The target is an ABM domain-containing protein from Burkholderiales bacteria. The binding site combines an extended stretch near its N-terminus, the end of a helix with the loop that follows, and neighbouring strands and loops. The binder is a nanobody.

Target sequence: MNAAQKPRVTDGHVVTVYFQVRSEHLDDFRQAILENAHASLTLEFGCLAFDVCEDVERQKFFLYELYTSARAFAEHLETTHFKAFDSMSSKWISDKTVTQYARLTSGVPAMQHEED

Starting nanobody: QVQLVESGGGLVQAGGSLRLSCAASGNIYNVRKMGWYRQTPGSQRELVATILFDGGRFAGNTNYVDSVKGRFTISGDNAKNTVYLQMSSLKPEDTAVYYCNLVSLDPGGYYIYSYWGQGTQVTVSS

A model of the two together, with the target as the first chain:
């Protein structure tokens, strides 16, 4: 009989990104970041969330990204869709800040051990 | 406990078609995405196609690696926690074990679970 694989459990790796976008490029940036978000979620096993938030009044974007691990984020940086976005967006932005975090769970121990 | 069962694999001539199914059963909560991956001996599993179950956040919920675009179609029945992979115009390089993957959260949303099926062999001859 076939046996299901044991599930892999992870706390995750969080990346946040802030962009200040030049006002004449907002429509291009919005389209490109949403395309990159979609590709990241659907083409990367290790990308589990990619929320794109816009402050329309101040031409700023905030991203919340969740990966299975820091390695998964490193792999994201090597994708063709990220590299294409990074290359195009560099012409449209005046500021970019990237911050990484280990995701912590709130007070409840994992029910299964995660093994490397 | 969640189980994924793949079916529909087999031997087919180049240019042929197969339809894979993956049914998920058990206590499944907060399904985020399901996908098809494939693996040849000595290689890592590679993505084939993904479908998002997160409902409503993006207009398009599917994607494919370039090598299968236009030939493979992923579809899903969210009510049955089942995904399908319709494979057309099969080539010898599509020969692999195809695995179904499901990513979910626990009921409280604290932990991320990734489940794999046992795999189904697809062999494209010629």
């Amino acid at each position: 009989m076939n046996a299901a694989q044991k599930p892999r459990v992870t706390d995750g790796h969080v990346v946040t990104v802030y962009f200040q976008v030049r006002s004449e490029h907002l429509d291009d940036f919005r389209q490109a970041i949403l395309e990159n978000a979609h590709a990241s979620l659907t083409l990367e096993f290790g990308c589990l969330a990619f929320d794109v938030c816009e402050d329309v009044e101040r031409q700023k974007f905030f991203l919340y990204e969740l990966y299975t691990s820091a390695r998964a984020f490193a792999e994201h940086l090597e994708t063709t869709h990220f590299k294409a976005f990074d290359s195009m967006s560099s012409k449209w932005i005046s500021d970019k800040t990237v911050t990484q975090y280990a995701r912590l769970t709130s007070g409840v121990p994992a029910m299964q051990h995660e093994e490397d | 406990q969640v189980q994924l069962v793949e079916s529909g694999g087999g031997l087919v001539q180049a240019g042929g078609s197969l339809r894979l199914s993956c049914a998920a059963s058990g206590n499944i909560y907060n399904v985020r995405k399901m996908g098809w991956y494939r693996q040849t001996p000595g290689s890592q599993r590679e993505l084939v196609a993904t479908i998002l179950f997160d409902g409503g956040r993006f207009a398009g919920n599917t994607n494919y690696v370039d090598s299968v675009k236009g030939r493979f179609t992923i579809s899903g029945d969210n009510a049955k926690n089942t995904v399908y992979l319709q494979m057309s115009s099969l080539k010898p390089e599509d020969t692999a074990v195809y695995y179904c993957n499901l990513v979910s959260l626990d009921p409280g949303g604290y932990y991320i679970y990734s489940y794999w099926g046992q795999g189904t062999q697809v062999t494209v001859s010629s």

Every structure here, like every gain, loss or lack of change, is a computational estimate rather than a measurement. Each round mutates the incumbent, the best nanobody so far, and is judged against it. Numbering is sequential along each chain.

## Round 1: S114K

Binder Ser114, in CDR3, forms a backbone-to-backbone hydrogen bond with target Arg8. S114K is predicted to be strongly deleterious, and no reliable binding mode emerges. The long, positive side chain may fit poorly where the backbones meet.

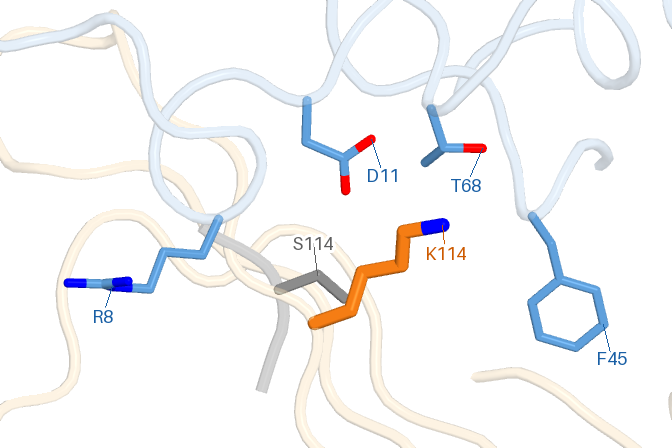
S114K near target Arg8 and Phe45, with the old side chain gray, the new one orange and target residues blue. Only one of the repeated predictions is pictured each time, with dashes for its possible hydrogen bonds; the description keeps to bonds found in a majority of the models.

## Round 2: CDR1 and CDR3

K33G, Y110E, S114G and Y115L come together. CDR1 Lys33 hydrogen-bonds to the target backbone at Leu41, Glu44 and Cys47, while Tyr110, Ser114 and Tyr115 meet target Arg103, Arg8 and Pro7, respectively. Predicted affinity is much lower, and the pose is uncertain. Losing the lysine's bonds is one possible cause.

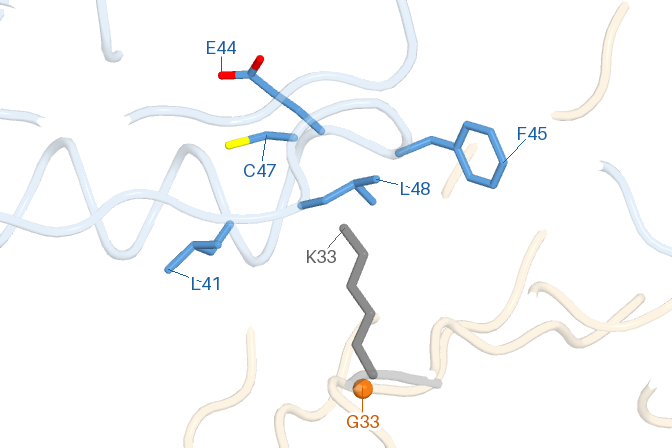
K33G, overlaid on the earlier pose, near target Leu41, Glu44 and Cys47.

## Round 3: Positions 28, 103, 113 and 114

I28L, at a CDR1 position without stable contacts, joins V103L, Y113V and S114D. In CDR3, Val103 rests on target Leu48, Tyr113 covers target Pro7 and Val9, and Ser114 pairs with target Arg8. A far weaker binder is expected. Without a dependable pose, the cause stays unresolved.

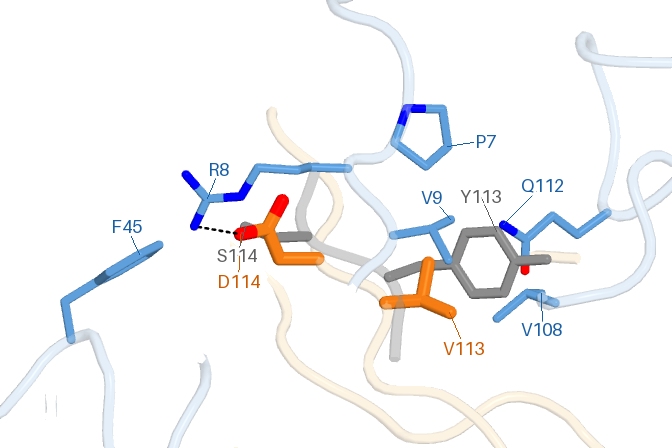
Y113V and S114D near target Pro7, Arg8 and Val9.

## Round 4: Y113W

Y113W enlarges the ring lying against target Pro7 and Val9. It is predicted to be damaging, and the nanobody cannot be placed reliably. This surface may need tyrosine's particular shape.

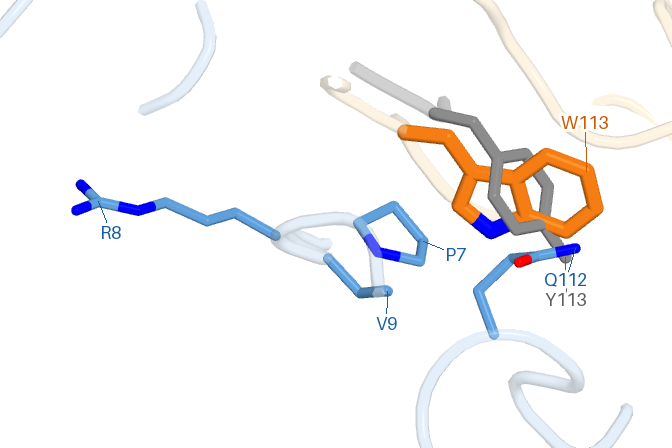
Y113W beside target Pro7 and Val9.

## Round 5: G35Q and V103L

G35Q adds a side chain at a CDR1 position lacking stable contacts, and V103L lengthens the residue on target Leu48. The pair is predicted to be beneficial and enters the incumbent. Gln35 grazes target Thr42, Glu44 and Phe45, while Leu103 reaches target Phe45 as well as Leu48. Binder Ile112 trades packing on target Thr10 for Thr68. Better filling around the phenylalanine may explain the gain, though neither mutation is tested alone.

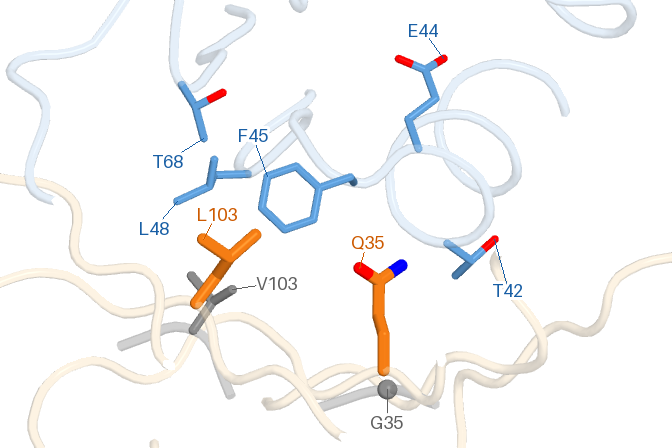
V103L and G35Q around target Thr42, Phe45 and Leu48.

## Round 6: Positions 35, 111, 112 and 114

Q35G, removing the glutamine's light contacts, accompanies Y111R, I112V and S114D. Tyr111 lies on target Val9 and Thr105, hydrogen-bonding to the latter. Ile112 sits against target Leu48, Leu66 and Thr68, and it and Ser114 pair with the target backbone. Predicted affinity is sharply lower. No trustworthy pose remains to show why.

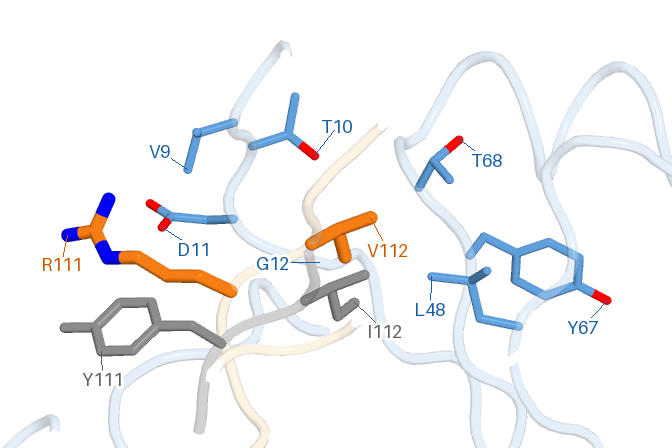
I112V and Y111R near target Val9, Thr10 and Leu48.

## Round 7: Y111A

Y111A removes the CDR3 ring that contacts target Val9 and Thr105. The variant is expected to be a stronger binder and becomes the incumbent. Ala111 only brushes target Val9, Thr10 and Thr105. Binder Asn61 gains contact with target His38, and Gly109 loses a bond to target Arg103. These contacts do not readily explain the gain; perhaps accommodating the ring costs more than it returns.

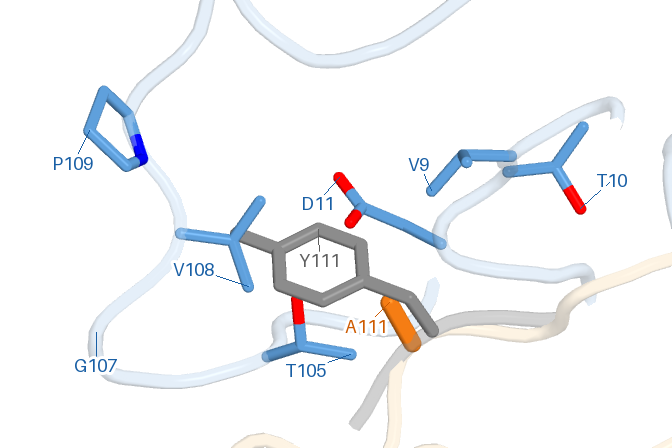
Y111A beside target Val9, Thr10 and Thr105.

## Round 8: L103V and S114D

L103V shortens the residue spanning target Phe45 and Leu48, while S114D adds charge to the partner of target Arg8. Together they are predicted to be highly deleterious. Val103 loses target Phae45; Asp114 touches that ring and keeps its backbone bond. Lost packing, a carboxylate against a nonpolar surface, or both may be responsible.

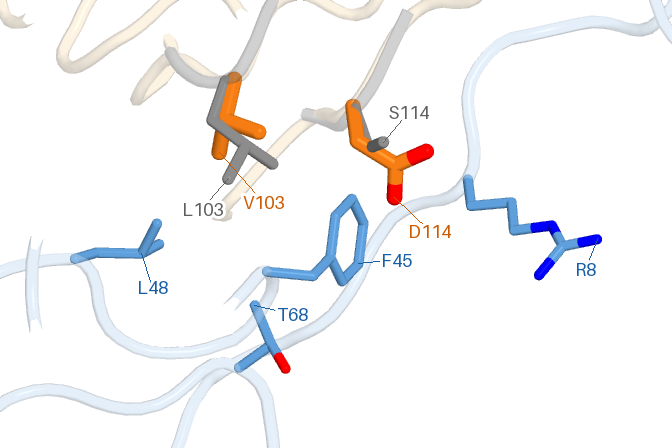
S114D and L103V near target Arg8, Phe45 and Leu48.

## Round 9: G109I

G109I replaces a CDR3 glycine that skims target Thr105 and Ser106. Predicted affinity is lower. Isoleucine makes the same faint contacts, and binder Asn61 leaves target His38. The branched side chain may constrain the loop without adding useful packing.

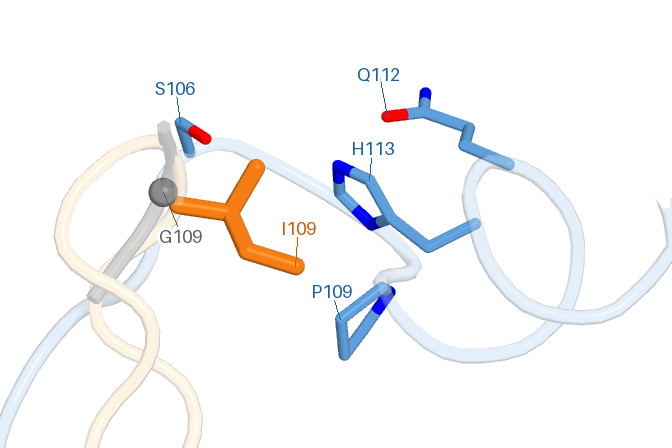
G109I near target Ser106 and Pro109.

## Round 10: G109S and Y110W

G109S alters the same glycine, and Y110W replaces a tyrosine whose backbone bonds to target Arg103. The effect is predicted to be neutral, so the incumbent stays. Ser109 adds backbone bonds to target Ser106 and Val108, and Trp110 preserves the existing bond. New hydrogen bonds may merely replace those made with water.

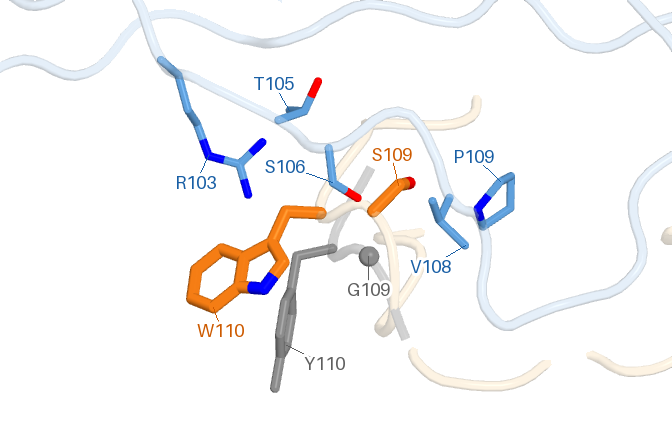
G109S and Y110W near target Arg103, Ser106 and Val108.

## Round 11: Along CDR3

N101Y, A111H, Y113S and Y115V are combined. Asn101 rests on target Phe45, Ala111 makes only glancing contacts, and both tyrosines meet target Pro7. The set is predicted to be severely damaging. The nanobody shifts: Tyr101 retains target Phae45 and His111 touches little, while Ser113 and Val115 disengage. Losing the rings against proline, a favorable partner for aromatics, plausibly contributes.

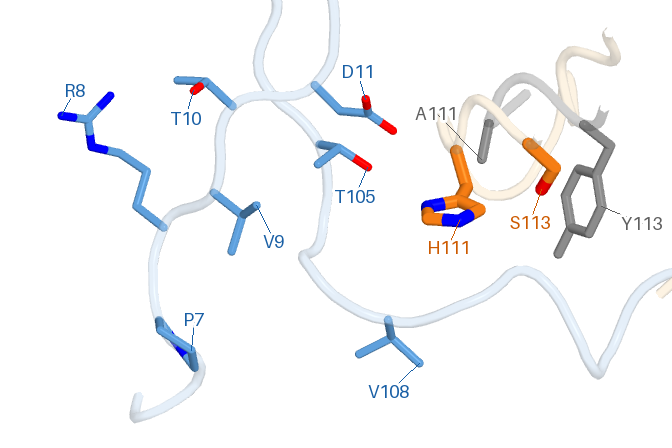
A111H and Y113S near target Pro7, Val9 and Asp11.

## Round 12: I112L

I112L moves a branch point in the side chain nestled against target Leu48, Leu66 and Thr68. A much weaker binder is expected. Yet leucine keeps those partners and the backbone bond to target Thr10, and adds packing on that threonine. The contacts leave the loss unexplained, though isoleucine's β-branching may better support an extended backbone.

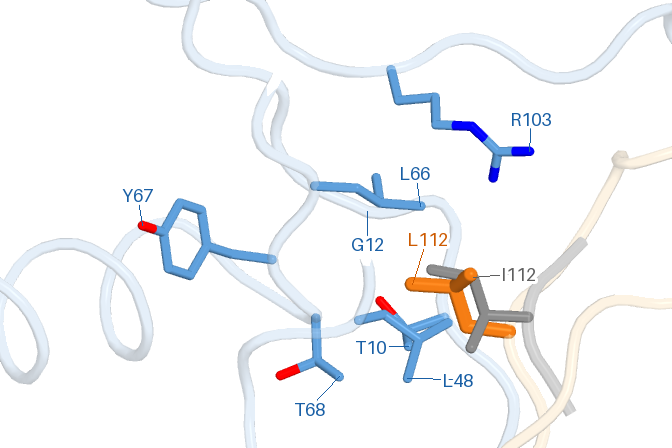
I112L among target Thr10, Leu48, Leu66 and Thr68.

## Round 13: Across the CDRs

M34V, F53R and S104G change one residue in each CDR, none in stable contact, while Y110R changes the partner of target Arg103. The combination is predicted to be advantageous and is carried forward. Arg110 keeps the backbone bond and leans on target Thr105, Gly104 grazes target Leu48, and Val34 and Arg53 remain uninvolved in contacts. Binder Leu103 exchanges target Phae45 for Thr68. CDR3 may settle more favorably, but no single mutation can be credited.

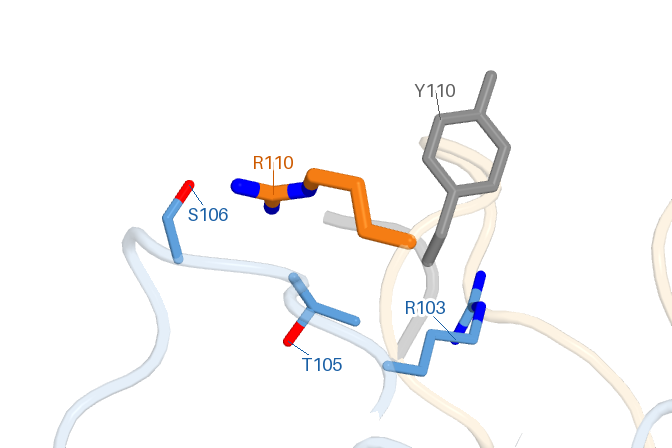
Y110R beside target Arg103, Thr105 and Ser106.

## Round 14: S114W and Y115L

S114W and Y115L alter the partners of target Arg8 and Pro7. Predicted affinity is far lower. In a shifted pose, Trp114 lies against target Arg8 and Phe45, and Leu115 against target Gln5, Lys6 and Pro7. Binder positions 110 and 114 lose their backbone bonds, suggesting that added bulk displaces the loop.

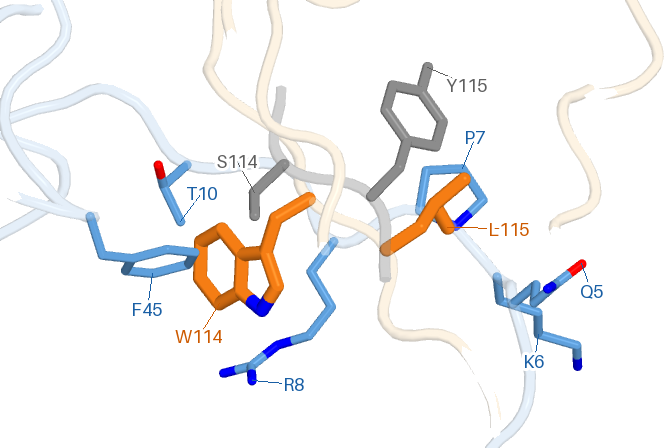
S114W and Y115L near target Pro7, Arg8 and Phe45.

## Round 15: Y115F

Y115F removes the hydroxyl from the ring on target Pro7. It is predicted to be tolerated, with little change, and is not adopted. Phenylalanine keeps the contact, implying that the hydroxyl contributes little.

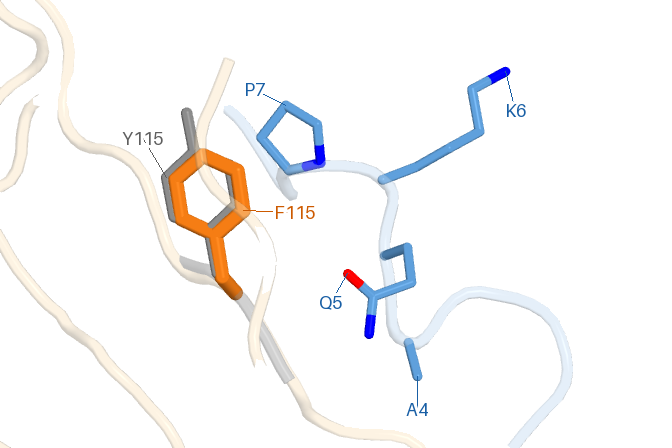
Y115F beside target Lys6 and Pro7.

## Round 16: L52K and I112V

L52K puts a charge where CDR2 meets target Leu41 and Thr42, and I112V trims the residue against target Thr10, Leu48, Leu66 and Thr68. The pair is predicted to be very damaging, with no convincing pose. Either mutation could spoil a hydrophobic fit.

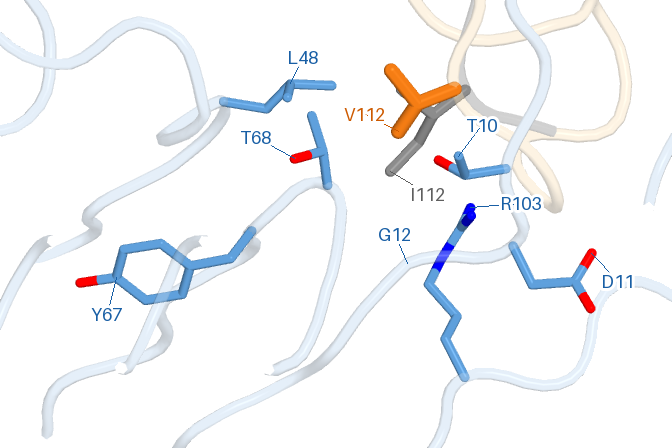
I112V, overlaid on the earlier pose, near target Thr10, Leu48 and Thr68.

## Round 17: G104L and Y115V

G104L enlarges the residue grazing target Leu48, while Y115V removes a ring from target Pro7. The variant is expected to be a far weaker binder. Neither new residue holds a stable contact, and binder Leu103 returns from target Thr68 to Phae45. Valine is probably too short to reach the proline, although G104L may share responsibility.

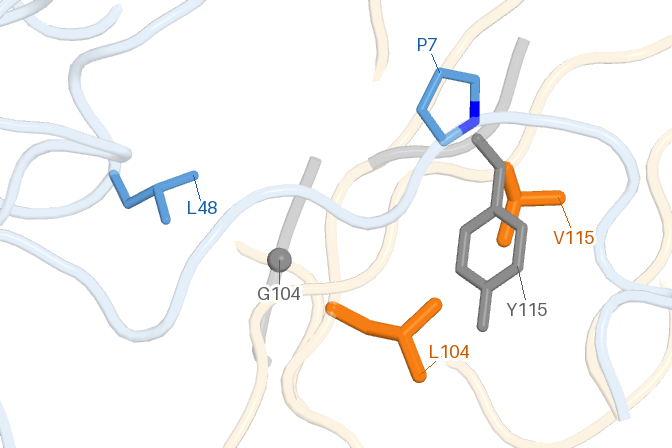
Y115V and G104L with target Pro7 and Leu48.

## Round 18: Positions 35, 110, 111 and 114

Q35G, R110Y, A111R and S114D come together. In the incumbent, Gln35 bonds to the backbone of target Thr42, Arg110 engages target Arg103 and Thr105, Ala111 touches lightly, and Ser114 pairs with target Arg8. Predicted affinity is lower. Gly35 loses contact, Tyr110 packs against target Ser106, and Asp114 against target Arg8 and Phae45. Arg111 forms a salt bridge with target Asp11, apparently too little to offset the set's costs.

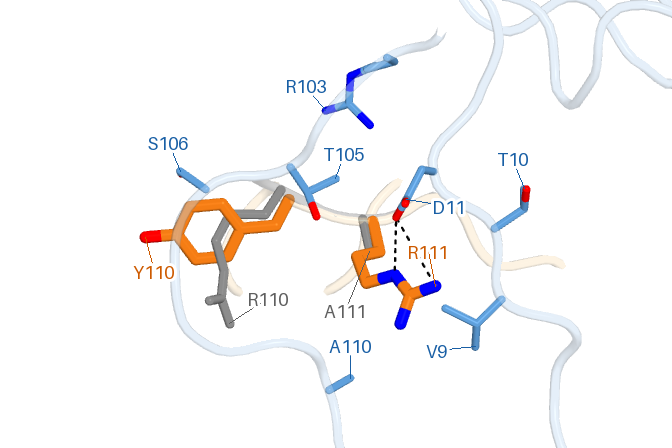
A111R and R110Y near target Asp11, Arg103 and Thr105.

## The resulting design

The overall best design comes from round 13 and is expected to be a much stronger binder than the start. It carries M34V, G35Q, F53R, V103L, S104G, Y110R and Y111A, and its interface is modelled with confidence.

Final sequence: QVQLVESGGGLVQAGGSLRLSCAASGNIYNVRKVQWYRQTPGSQRELVATILRDGGRFAGNTNYVDSVKGRFTISGDNAKNTVYLQMSSLKPEDTAVYYCNLLGLDPGGRAIYSYWGQGTQVTVSS

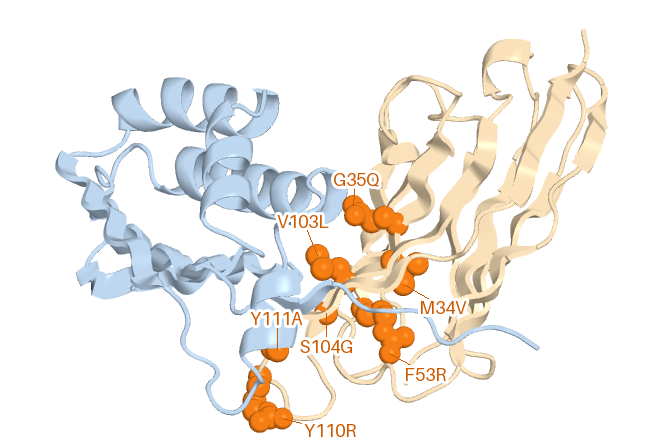
The final complex, with the target pale blue, the binder pale orange and side chains that differ from the start as orange spheres.

## What this target wants

The predictions favor a CDR3 whose backbone pairs with target Thr10 and Arg8, using isoleucine at binder position 112 and a small, uncharged serine at 114. They favor aromatic cover for target Pro7, from Tyr113 and either tyrosine or phenylalanine at 115, but alanine over tyrosine at 111.

Around the target's helix end, binder Lys33 and Gln35 supply hydrogen bonds to the target backbone, Leu52 provides nonpolar packing, and framework Tyr37 and Trp116 meet target Phe45. Binder Leu103 covers target Leu48, and Arg110 lies along target Thr105. Support for Gln35, Leu103 and Arg110 comes only from combined mutations.

The predictions disfavor leucine at binder position 112, tryptophan at 113, lysine at 114 and isoleucine at 109. Combinations that put aspartate or tryptophan at 114, or remove a ring from 113 or 115, also fare poorly. At this site, side-chain shape appears to matter more than simply adding contacts.